Biochemist: How does an antibody grip a surface where greasy strand side chains lie among charged loops and a free chain end? The target is a large polyvalent protein associated domain-containing protein from Pseudomonadota.

Target sequence: MSSIGIIFRENRQLKELPEDWIPTPLGTRQKVCEIVGDIMRTVPSGRLALTVTVEGEDESLDPRTISVSGVWGDAEMMVIRALCLAFDGRFYDAETAEFIEL

Starting Fv: VH: EVQLVQSGAEVKKPGESLKISCKGSGYTFTDFDVGWVRQMPGKGLEWMGDINLIYDYTTYSEKFKVQVTISADKSISTAYLQWSSLKASDTAMYYCARVYDDENGNIYNVFGYWGQGTLVTVSS VL: DIVMTQTPLSLSVTPGQPASISCRSSQSQLSKIFASFIHWYLQKPGQSPQLLIYKYKNRASGVPDRFSGSGSGTDFTLKISRVEAEDVGVYYCSQTLKNPHTFGQGTKVEIK

Structural biologist: Every structure and outcome here is computed, and none is confirmed by experiment. Numbering runs sequentially along each chain. Antibody residues carry HC or LC, for heavy or light chain, and unprefixed residues are the target's.

Biochemist: What does the first step, LC L30T, do to the interaction?

Structural biologist: It loosens it greatly, by prediction. LC L30 nestles against L14, W21 and Y92, and with threonine no reliable arrangement emerges. A shorter, polar side chain probably serves this hydrophobic patch poorly.

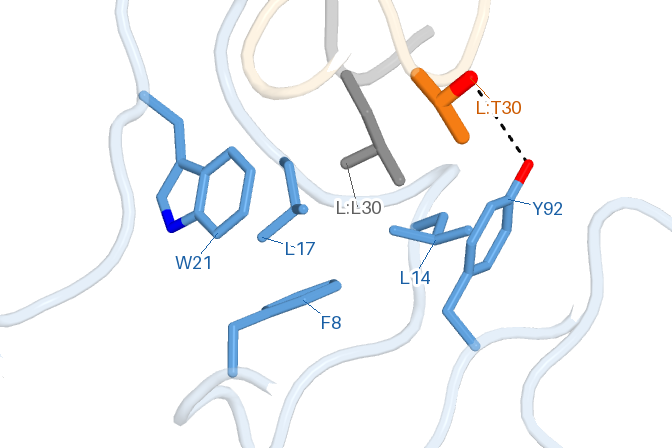
LC L30T, with the old side chain gray, the new one orange, and target residues including L14, W21 and Y92 blue. Here and below, any dashes link polar atoms that lie close in one sampled model; the text goes by what most predictions agree on, which may be fewer bonds.

Biochemist: Does LC S36Y with LC K98L improve complementarity?

Structural biologist: No, predicted binding worsens sharply. LC S36 only grazes E55, and LC K98 brushes A94, E95 and A97. The double mutant cannot be placed with confidence, and those light contacts don't reveal which mutation is responsible.

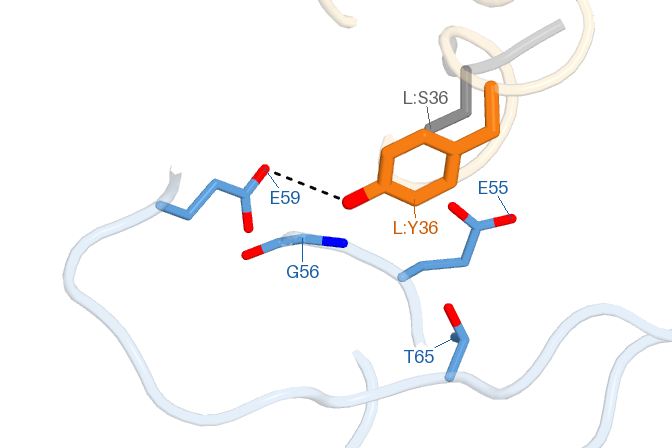
LC S36Y near target E55, G56, E59 and T65.

Biochemist: Say we engineer in HC Y57F. Gain, loss, or no real change?

Structural biologist: No real change is predicted. Either ring rests on V71, so the hydroxyl seems dispensable here. Phenylalanine also reaches S2, and HC T59 meets M1, without evident benefit.

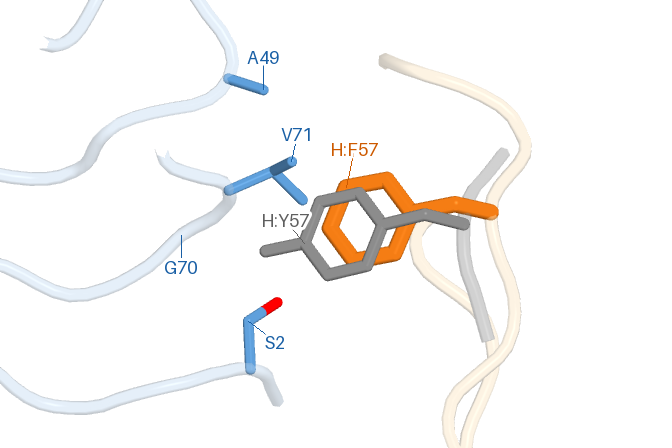
HC Y57F near target S2, A49 and V71.

Biochemist: Is the variant with HC N109I and LC K32D stronger or weaker than the incumbent, our best design so far?

Structural biologist: Much weaker, as modelled. HC N109 lies against M1 and LC K32 against D20, but the variant has no dependable pose. Aspartate might repel D20, though the two effects can't be separated.

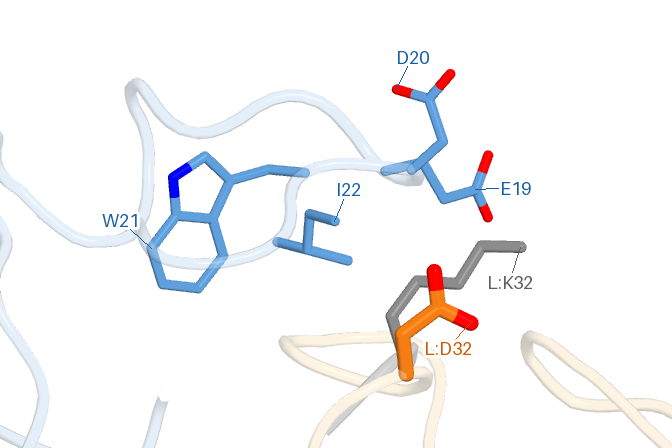
LC K32D near target E19, D20, W21 and I22.

Biochemist: If we introduce LC L30F, should we expect improvement?

Structural biologist: No, expect a steep decline. Leucine's fit against L14, W21 and Y92 gives way to an uncertain docking. Since both threonine and the bulkier phenylalanine fare badly, shape probably matters as well as hydrophobicity.

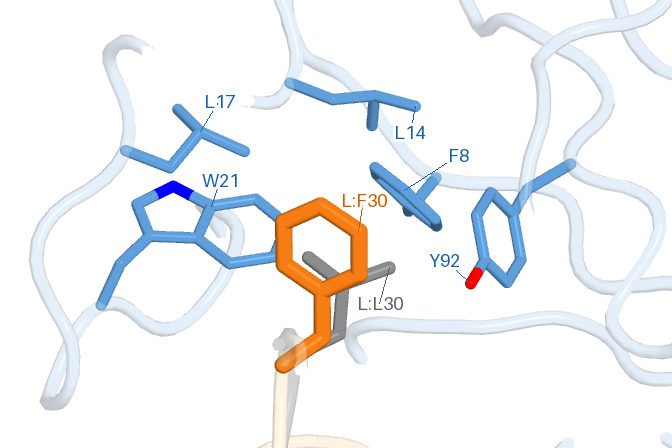
LC L30F among target F8, L14, L17, W21 and Y92.

Biochemist: What does LC S36K do to affinity?

Structural biologist: It leaves predicted affinity about where it is. Lysine lies along E55, which serine only skims, and LC Q29 gains a hydrogen bond to Y92. The cost of desolvating and ordering a lysine may offset any attraction.

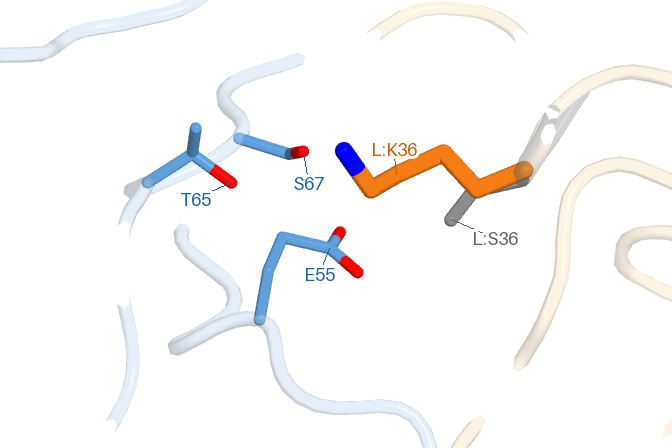
LC S36K near target E55, T65 and S67.

Biochemist: Tell me what LC H101A does to the interaction.

Structural biologist: It tightens the modelled interaction, and this variant becomes the incumbent. Histidine presses on M1, whereas alanine makes no lasting target contact. Removing the ring may give the target's N-terminus room to settle, though the contacts alone don't establish that.

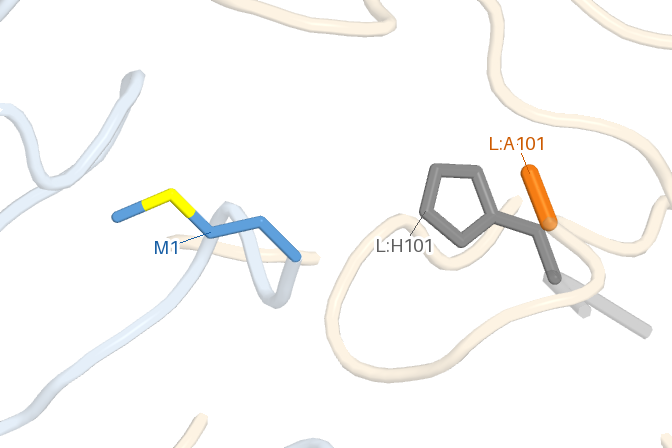
LC H101A beside target M1.

Biochemist: Does LC F37L make a better fit?

Structural biologist: No, computed binding is far worse. The phenylalanine covers I4 and I6 on a target strand, and with leucine the complex has no trustworthy geometry. That surface seems to need a broad, flat ring.

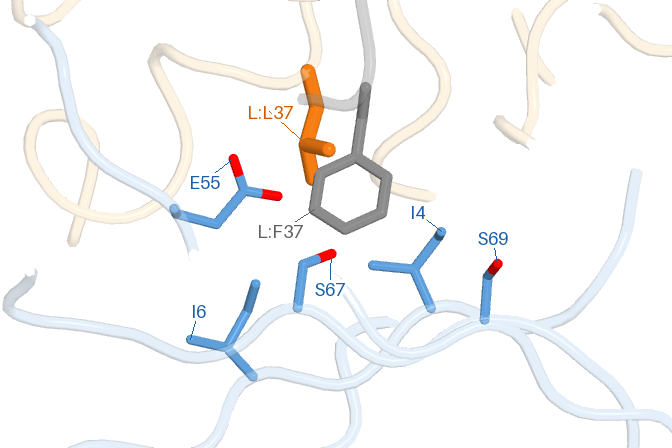
LC F37L near target I4, I6 and S67.

Biochemist: Suppose we make HC D31T. Gain, loss, or neither?

Structural biologist: Neither, by prediction. In this background, aspartate and threonine both lack a steady partner on the target, so the incumbent keeps aspartate.

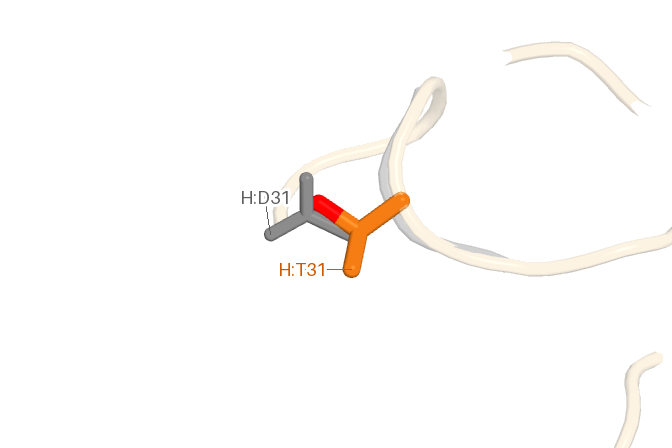
HC D31T, with the old binder laid onto the new pose and no target residue close enough to draw.

Biochemist: Which describes HC Y108I, a stronger binder or a weaker one?

Structural biologist: A stronger one in the predictions, so it joins LC H101A in the incumbent. Tyrosine scarcely reaches T51 and S69, while isoleucine sits against both. A compact, branched side chain may fit better over these small strand residues.

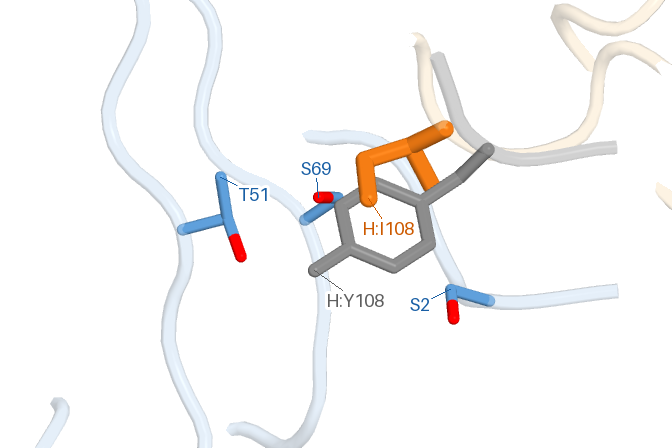
HC Y108I near target S2, T51 and S69, with the old binder laid onto the new pose.

Biochemist: Should we expect LC K57S to improve things?

Structural biologist: No, expect no meaningful change. Lysine leans on E57 and hydrogen bonds to its backbone, while serine hardly meets it. Those contacts apparently contribute little, perhaps because water can replace them.

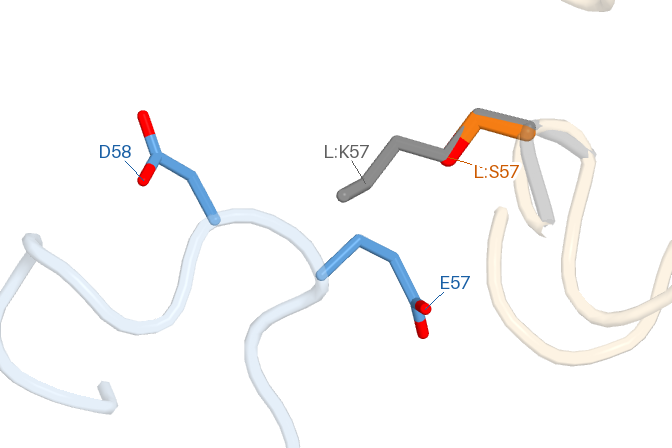
LC K57S near target E57 and D58.

Biochemist: How does HC I54D affect affinity?

Structural biologist: Computed affinity holds about level, so isoleucine stays. It has no stable contact here, whereas aspartate forms a salt bridge with R47, and HC Y55 also comes against that arginine. The ion pair may only repay its desolvation cost.

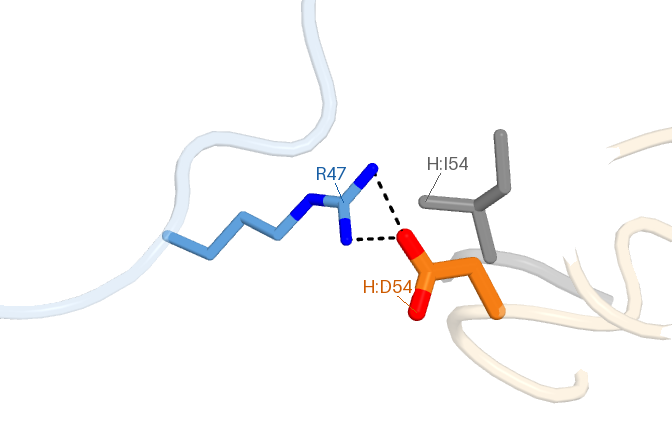
HC I54D beside target R47.

Biochemist: What happens to the interaction with LC I33L?

Structural biologist: Nothing notable is predicted. Leucine keeps F8, W21 and P23 but gives up I6 and T65, and LC K57 loses its bond to the E57 backbone. This hydrophobic spot seems to accept either isomer, and the incumbent stands.

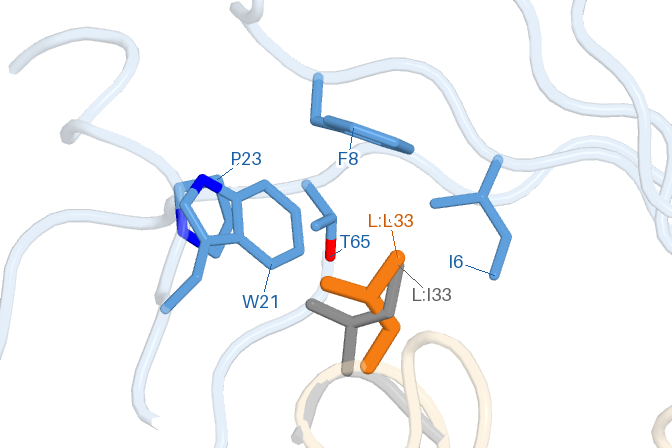
LC I33L among target I6, F8, W21, P23 and T65.

Biochemist: Do HC Y55E and HC N109D together improve complementarity?

Structural biologist: No, modelled binding worsens. HC E55 still touches L48 and A49 but lacks tyrosine's hydrogen bond to the L48 backbone. HC D109 loses asparagine's bond to the S2 backbone and only brushes M1 and S2. Either loss could matter, and a new contact between HC Y57 and A49 doesn't compensate.

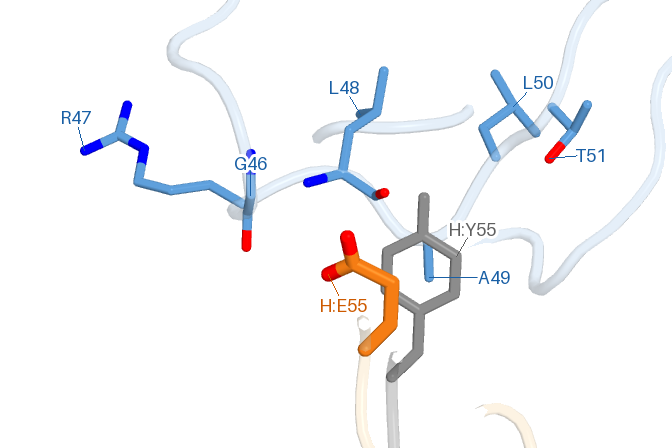
HC Y55E near target R47, L48 and A49.

Biochemist: Say we combine HC Y57F with LC F37T. Gain, loss, or no real change?

Structural biologist: A large predicted loss. LC T37 leaves I6 and merely grazes I4, and LC I33 slips off W21. HC F57 keeps V71 but lacks the hydrogen bond that tyrosine now makes to S2. I suspect mainly LC F37T, since HC Y57F alone is neutral in the starting design.

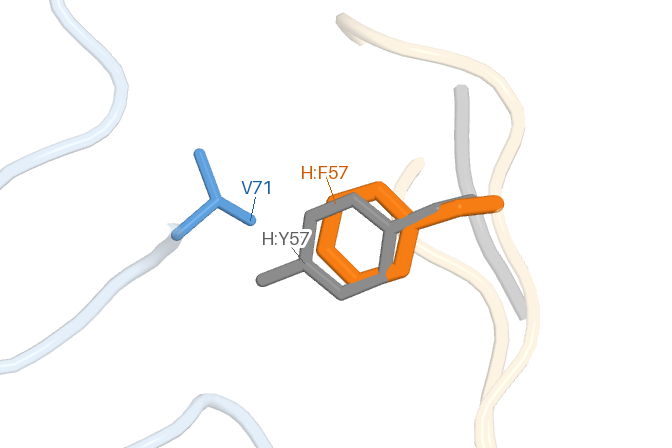
HC Y57F beside target V71, with the old binder laid onto the new pose.

Biochemist: Is HC Y55K with LC Y56N stronger or weaker than the incumbent?

Structural biologist: Stronger, as computed, and both mutations carry forward. HC K55 gives up L48, keeps A49 and forms a salt bridge with E76. LC N56 preserves tyrosine's packing and hydrogen bond with E57. Elsewhere, HC D33 bonds to S2 and HC I54 meets R47. The new charge pair is a plausible contributor, but neither mutation appears alone.

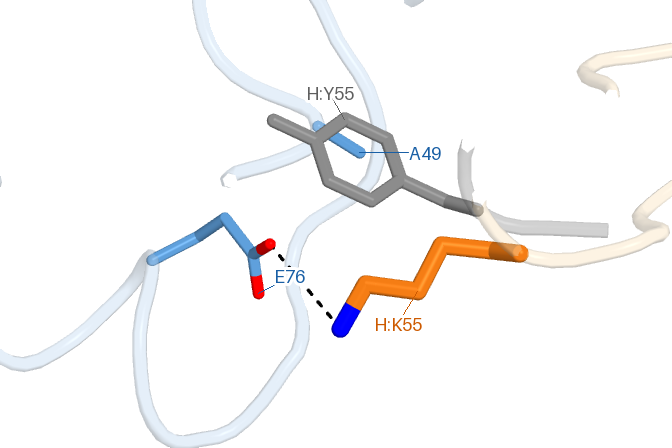
HC Y55K near target A49 and E76, with the old binder laid onto the new pose.

Biochemist: If we introduce LC N99I, should the binder improve?

Structural biologist: No, expect a decline. Asparagine hydrogen bonds to E95 and to the backbone of M1. Isoleucine keeps the packing and a main-chain bond with E95, but its side chain cannot make those polar links, which probably explains the drop.

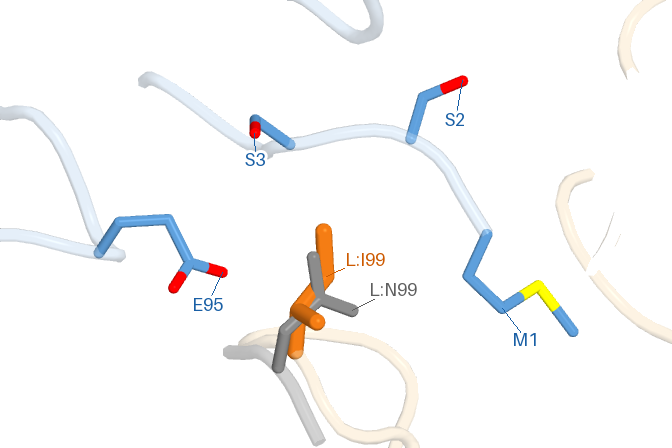
LC N99I near target M1, S2 and E95.

Biochemist: What do HC D31S and HC N109T together do to affinity?

Structural biologist: They reduce predicted affinity. In this incumbent HC D31 has a salt bridge with R47, which serine loses. HC T109 keeps M1 but lets go of S2 and its backbone. HC I54 also leaves R47 and LC I33 leaves I6, although HC K55 gains a bond to the R47 backbone. Either mutation could be responsible.

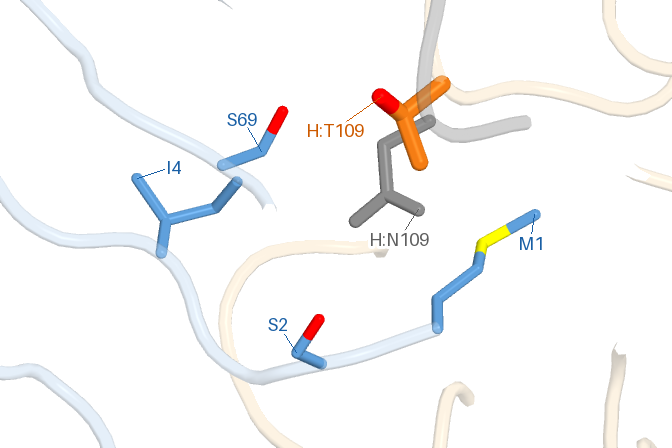
HC N109T near target M1, S2, I4 and S69.

Biochemist: Which design ranks highest overall?

Structural biologist: The one carrying LC H101A, HC Y108I, HC Y55K and LC Y56N. It is predicted to bind far better than the start, with a confidently modelled interface.

Its sequence: VH: EVQLVQSGAEVKKPGESLKISCKGSGYTFTDFDVGWVRQMPGKGLEWMGDINLIKDYTTYSEKFKVQVTISADKSISTAYLQWSSLKASDTAMYYCARVYDDENGNIINVFGYWGQGTLVTVSS VL: DIVMTQTPLSLSVTPGQPASISCRSSQSQLSKIFASFIHWYLQKPGQSPQLLIYKNKNRASGVPDRFSGSGSGTDFTLKISRVEAEDVGVYYCSQTLKNPATFGQGTKVEIK

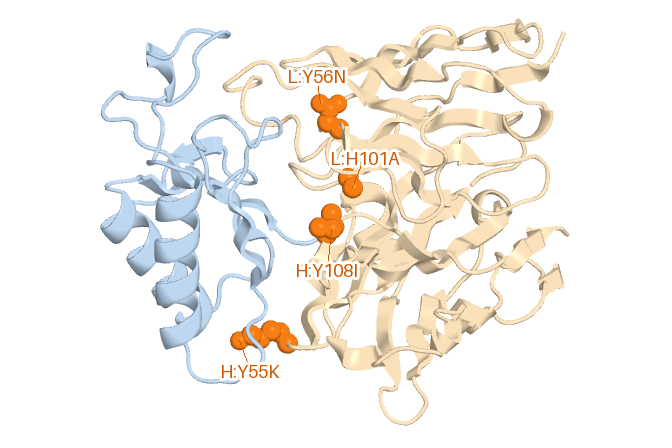
The whole final complex, with the target pale blue, the binder pale orange, and side chains that differ from the start as orange spheres.

Biochemist: So what does this target want from a binder?

Structural biologist: The predictions favor closely fitted hydrophobic side chains: leucine at LC 30 against L14, W21 and Y92, phenylalanine at LC 37 over I4 and I6, and isoleucine or leucine at LC 33. Around the target's N-terminus, they favor a small residue at LC 101 and hydrogen-bonding asparagines at LC 99 and probably HC 109, which changes only in paired mutations.

They also prefer isoleucine to tyrosine at HC 108, and favor lysine at HC 55, facing E76, in combination with asparagine at LC 56, facing E57. Extra charged contacts from LC 36 or HC 54 bring no clear computed benefit. What they warn against is resizing the anchors at LC 30 and LC 37 or stripping hydrogen bonds from the backbone of M1 and S2.